Interviewer: The target is an EF-hand domain-containing protein from oysters (Ostreidae), possibly just one domain of it. Its sequence is MSLNIEKQQEAEEVFRDLDRDGNGFIDESELATALRRVGLNPSLKEIQSMIGEVDSDGNRKLDFDEFLRYVKHTYKDPDEIRCNLTEAFKVFDANKDGFISREELKAVLTKMGEKLSEKEFDEMVRVADSNGDGRIDYEEYVNMMCQSTE

The starting design, a 68-residue minibinder with three helices, is SMSPDEQAQQALAEAVLLMEIYLYPNTDDEEIKRRTEERLTPEYQERRRQRQKEGFQELKEEFKEARQ

Structure prediction before any mutation:
Amino acid sequence: MSLNIEKQQEAEEVFRDLDRDGNGFIDESELATALRRVGLNPSLKEIQSMIGEVDSDGNRKLDFDEFLRYVKHTYKDPDEIRCNLTEAFKVFDANKDGFISREELKAVLTKMGEKLSEKEFDEMVRVADSNGDGRIDYEEYVNMMCQSTE
Amino acid sequence: SMSPDEQAQQALAEAVLLMEIYLYPNTDDEEIKRRTEERLTPEYQERRRQRQKEGFQELKEEFKEARQ
């Protein structure tokens, strides 16, 4: 499965942005930032393993080709990601109406994520509740999240 | 192998992370970097994992009652 052109361009921009001294390499901390900005969620162990595989001289840095290879290797089919996320929301949708309320989304984010400011939460809900009826069609919301990096 | 609940918890945790990342376009680059670096530490990962385990069970009860 190949990485699309827009994702490759995004990865190049992120890498260039983090390579502040322009030497063509990023370190372990910069790698983690870069991977999360392109929509990946590596563990610290995965990052350390990847650097250990390519870092024969112990400097613990990656060039762009190594970074892009990891992105391509871990890229998942958007349809598979969409299905997994939709099934997660279905655990909570006992009446199977395909919706969650604004309050339910807030509860999920509060209990499972970082505290958001009210402004940040309102922005997220504004995007997710496209018709403004106070109910979020979670399949549409998941589709939007899975396509946000195209 | 994970149980169905563990699979759902993991998928929801990933969904929450994607939703948080979606907000990054409205947050400056230094804040995004700070949040990312904090999230790498083993101490943060353990706290987040424990919070998500507890939060998932609370959400199940809350949604079950709300949707009866």

Where does it sit?

Designer: Against a largely helical site, with hydrophobic residues such as the target's F92, V108 and M112 bordered by charged ones. All structures and binding effects here are computed, not measured.

Interviewer: Binder A13, in helix 1, grazes target M112, while Q52, in helix 3, packs against it and hydrogen-bonds to its backbone. Should A13P+Q52Y go into affinity maturation?

Designer: No, it is predicted to undermine binding badly, and no reliable pose emerges. Proline may disrupt helix 1, though tyrosine could also be responsible.

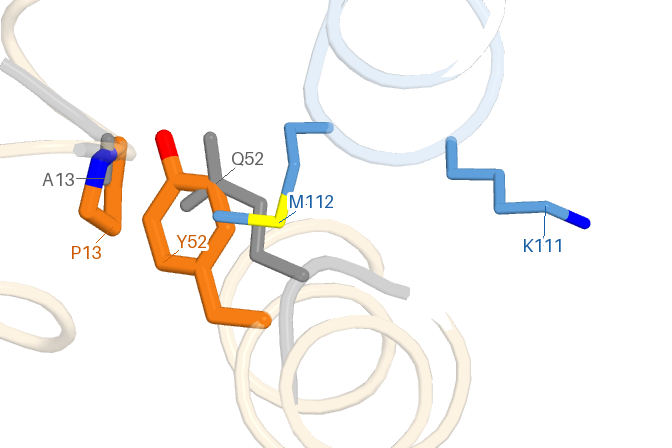
A13P+Q52Y overlaid on the earlier pose near target K111 and M112, with old side chains gray, new ones orange and target residues blue. These views use one predicted model apiece and draw its polar contacts as dashes; the text counts only contacts that most of the models share.

Interviewer: Binder E20, in helix 1, hydrogen-bonds to target E114's backbone; loop residue D29 has no lasting contact. How would a version differing only by E20Q+D29Y compare?

Designer: Its predicted affinity is lower. Q20 keeps the bond and adds target G113, L116 and M124, while Y29 finds no partner. Binder M19 loses target L105 and M124, which may explain the drop.

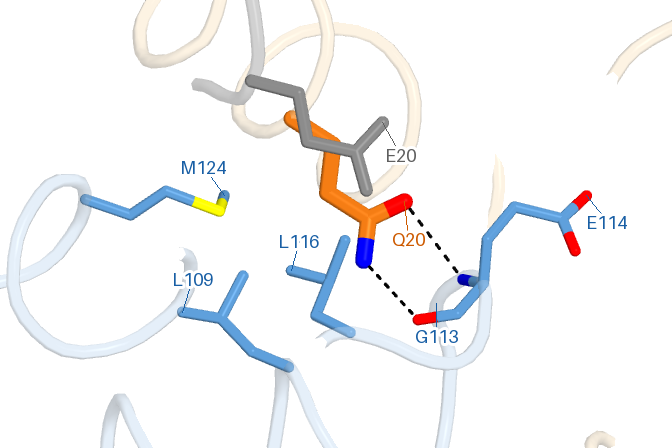
E20Q with target G113, E114, L116 and M124.

Interviewer: Binder L12, in helix 1, and L59, in helix 3, both pack against target F92, V108 and M112. Which way does L12M+L59F push binding?

Designer: Nowhere much, by prediction, so the starting design stays. The pose shifts: M12 keeps those partners, but F59 loses steady contact. New packing by binder V16, M19 and L23 may compensate.

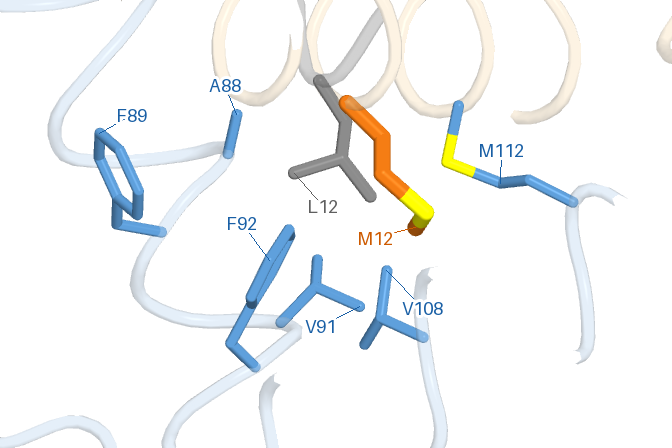
L12M with target F92, V108 and M112.

Interviewer: Binder E37, in helix 2, brushes target S29, and R51, in helix 3, brushes K111, G113 and E114. Does E37K+R51K leave the target bound more firmly?

Designer: No, about as firmly in the model, so neither is kept. K37 stays peripheral. K51 hydrogen-bonds to the backbone of target T110 and G113, but exposed bonds compete with water and may add little.

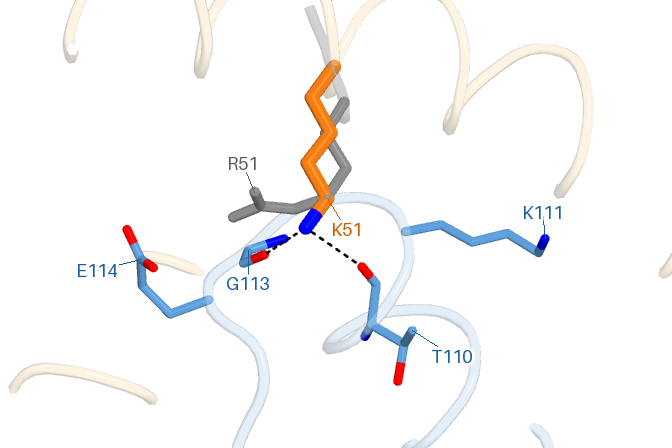
R51K with target T110, K111 and G113.

Interviewer: Binder M19, in helix 1, nestles among target L105, L109, M124, Y141 and M145; L40, in helix 2, touches A32. Does M19Y+L40W tighten or loosen binding?

Designer: It loosens it, going by the prediction. W40 reaches more of the target, including P42 and L44, but Y19 loses L105 and Y141. Flexible methionine may fit that pocket better than a rigid ring with a hydroxyl.

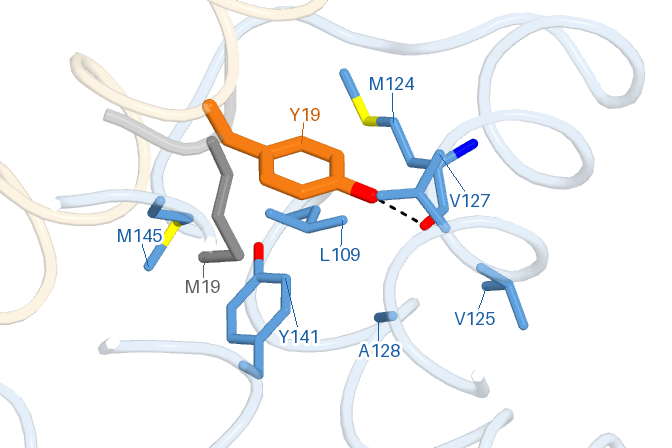
M19Y with target L109, M124, Y141 and M145.

Interviewer: Binder T36, in helix 2, rests on target A32 and R36. R67, near the C-terminus, forms salt bridges with target D93, D97 and E104. Does T36V+R67F reduce the hold?

Designer: No, the predicted hold becomes firmer, making this the best design so far. The pose shifts, V36 skims target E120, and F67 packs on V91. Binder V16 gains target V108 and L109, and A15 gains F89. Better hydrophobic seating may outweigh the lost salt bridges, though neither change is tested alone.

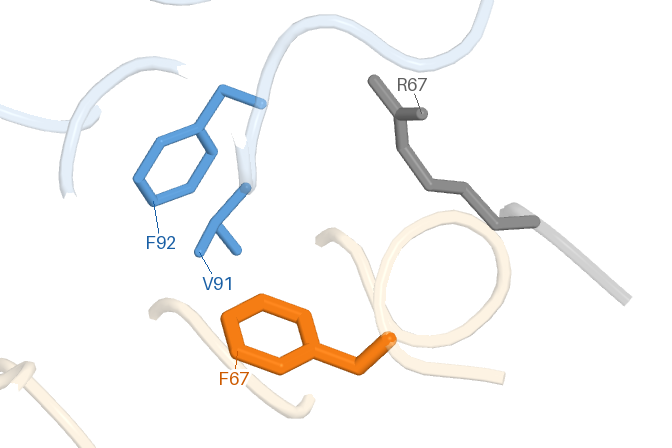
R67F near target V91 and F92, with the old binder overlaid on the new pose.

Interviewer: In helix 2, binder R35 now grazes target E120, and R39 forms salt bridges with E114 and E120. Should R35Y+R39L go into affinity maturation?

Designer: No, predicted binding suffers greatly. Both new residues touch target E114, and Y35 also reaches L116, but the salt bridges vanish. This acidic patch probably prefers a positive partner.

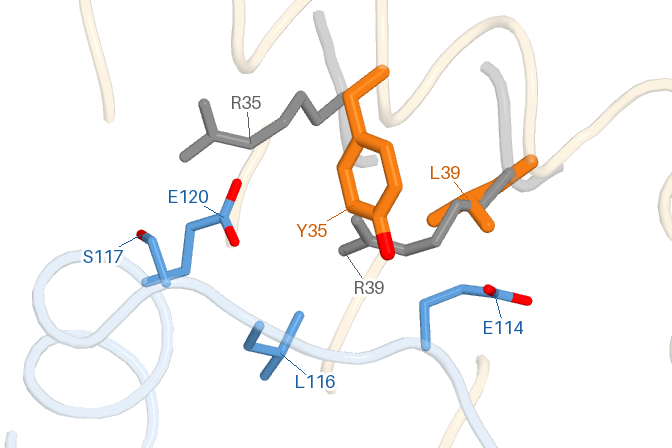
R35Y+R39L with target E114, L116 and E120.

Interviewer: Binder loop residue T27 hydrogen-bonds to target E123, and E46, in helix 3, just reaches target L44. Imagine adding only T27V+E46N. How does affinity compare?

Designer: It is predicted to be much lower. Neither replacement keeps a steady contact. Valine resembles threonine in shape but lacks the hydroxyl, so the lost hydrogen bond is a plausible cause.

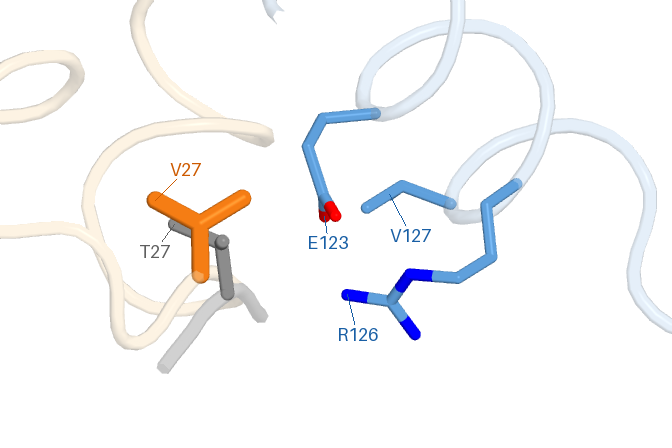
T27V with target E123, R126 and V127.

Interviewer: Binder L18, in helix 1, lightly touches target G39, I81, L85 and M145, while V36 skims E120. In which direction does L18A+V36I push binding?

Designer: Upward, in the model, so this becomes the best design so far. A18 only grazes target M145, I36 still skims E120, and binder E20 gains target M124. Alanine may relieve crowding, but the contacts give no clear explanation.

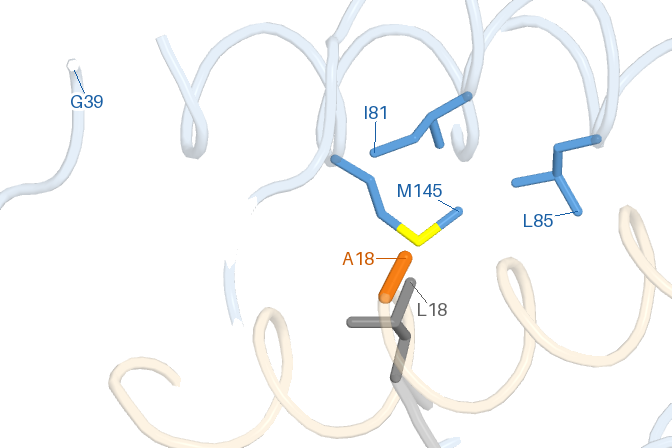
L18A with target G39, I81, L85 and M145.

Interviewer: In helix 1, binder Q9 brushes target M112, and L17 has no steady partner now. Is the target bound more firmly with Q9H+L17F?

Designer: No, less firmly, by prediction. H9 still brushes M112, and F17 packs on target R36, G39, L40 and N41. Binder R49 comes near target R36, so repulsion might offset the added packing.

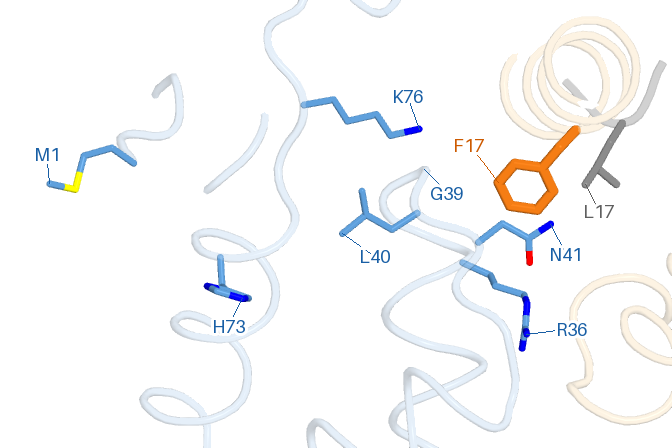
L17F with target R36, G39, L40 and N41.

Interviewer: Binder L40 and, in helix 3, Q45 currently make no lasting target contact. Is binding tightened or loosened by L40H+Q45T?

Designer: Greatly loosened, the prediction says. Neither new residue finds a partner, and binder M19 loses target M124. The cause is unclear; both replacements favor helices less and might unsettle the binder's fold.

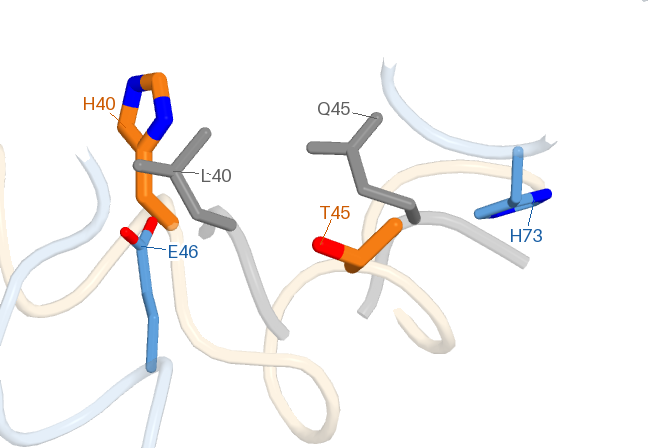
L40H+Q45T with target E46 and H73.

Interviewer: Binder Q45 is still unengaged, while L59 packs on target F92, A107, V108, K111 and M112. Does Q45Y+L59I reduce the hold?

Designer: Yes, the predicted hold falls sharply. Y45 hydrogen-bonds to target N41, but I59 loses A107 and V108, and binder R48 loses its salt bridge to target E114. Since F59 gave up more contact without a net penalty, lost packing at 59 is an uncertain explanation.

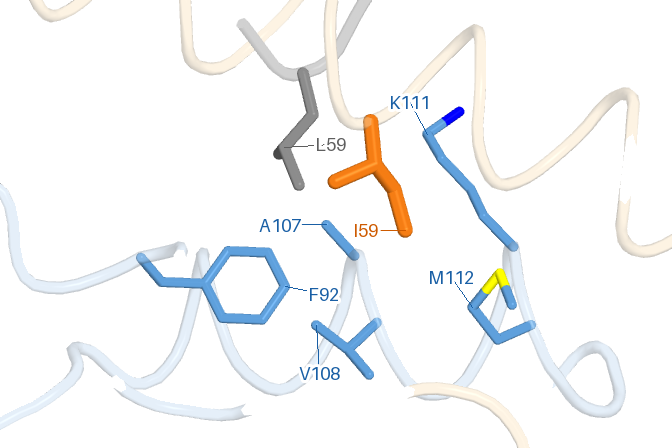
L59I with target F92, A107, V108, K111 and M112.

Interviewer: Binder D29 now forms a salt bridge with target K119, and G55, in helix 3, lies just against K111 and M112. Does D29N+G55D belong in affinity maturation?

Designer: No, it is expected to damage binding severely, and no dependable pose results. Asparagine removes the charge facing K119, and aspartate may crowd the space glycine leaves. Either could matter.

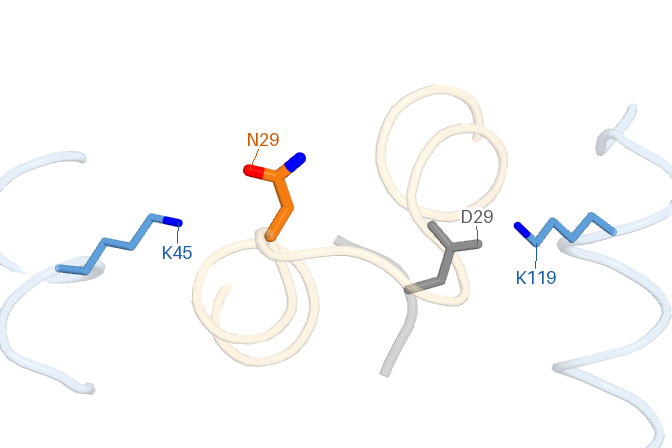
D29N overlaid on the earlier pose, with target K45 and K119.

Interviewer: Binder Y22, in helix 1, packs on target V127, Y141, M144 and M145; A66, in the tail, grazes V91. How would a version with Y22V+A66M compare?

Designer: Its computed affinity is far lower. M66 reaches target E104, but V22 retains only M145. Valine is probably too small to cover that hydrophobic surface.

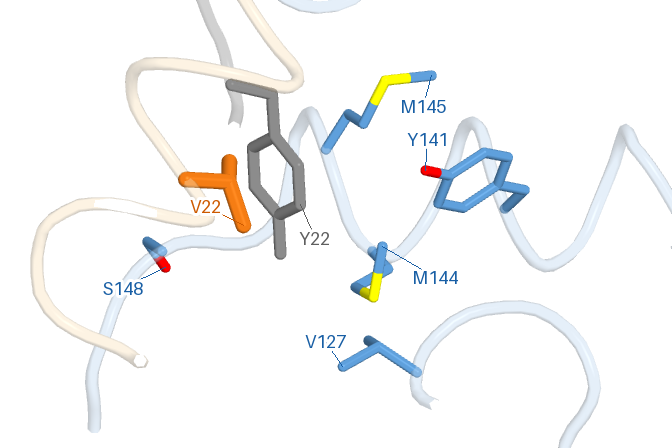
Y22V with target V127, Y141, M144 and M145.

Interviewer: Binder L17 and P25, both in helix 1, lack steady target contacts. Which way does L17F+P25K move binding?

Designer: Upward, by prediction, and this is now the best design so far. F17 again covers target R36, G39, L40 and N41. K25 forms a salt bridge with target E10, despite nearby K7. Because L17F fared worse alongside Q9H, its partner matters: K25 may help, H9 may hurt, or both.

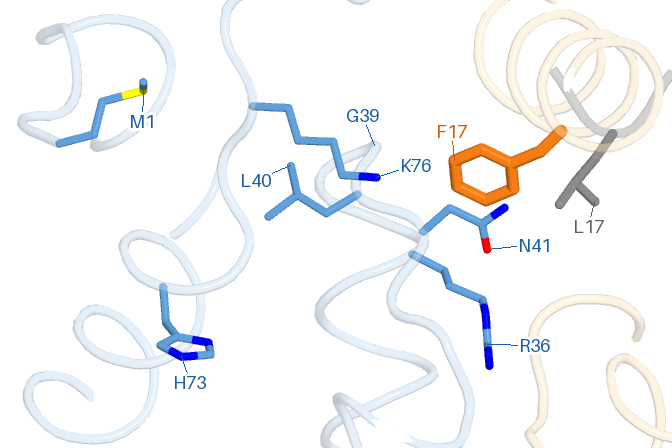
L17F with target R36, G39, L40 and N41.

Interviewer: Binder R51 has no steady contact here, and G55 still skims target K111 and M112. Does R51Q+G55E leave the target bound more firmly?

Designer: No, far less firmly in the model. Q51 touches target G113, and E55 only grazes K111, while binder V16 loses target V108. Both designs with an acid at 55 fare badly, suggesting little room or a poor setting for charge, though each carries another change.

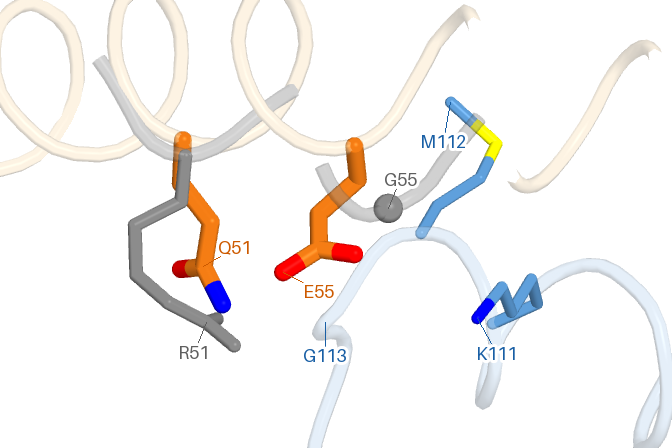
R51Q+G55E with target K111, M112 and G113.

Interviewer: Which design is best overall?

Designer: The one carrying L17F+L18A+P25K+V36I+R67F. It is predicted to bind far better than the start, with a confidently modelled interface: SMSPDEQAQQALAEAVFAMEIYLYKNTDDEEIKRRIEERLTPEYQERRRQRQKEGFQELKEEFKEAFQ

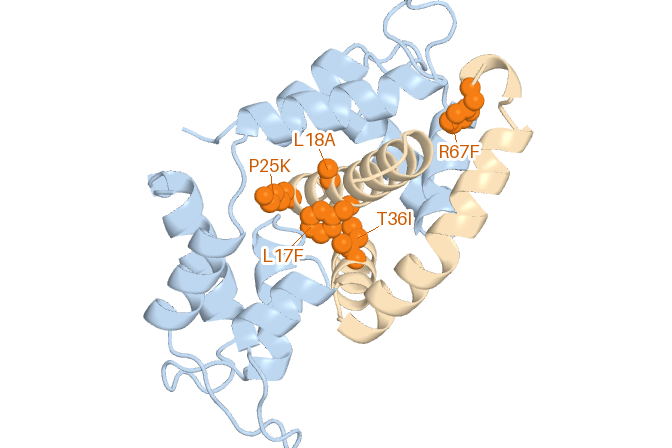
The final complex, with the target pale blue, the binder pale orange and side chains that differ from the start as orange spheres.

Interviewer: What does this target want from a binder?

Designer: The predictions favor a hydrophobic face on helix 1. Binder L12 and V16, joined by L59 from helix 3, surround target M112 and its neighbors. Flexible M19 fills the pocket by target L105 and M124, and aromatic Y22 covers V127 through to M145. Around this core, they favor a hydroxyl at binder 27 for target E123, an acid at 29 for K119, and arginine at 39 for E114 and E120.

They also favor F17 with K25, small A18 with I36, and F67, although each arrives in a pair. They disfavor proline within helix 1's binding face, acids replacing G55, shrinking Y22 and stripping those polar partners. Extra contacts alone do not ensure better predicted binding.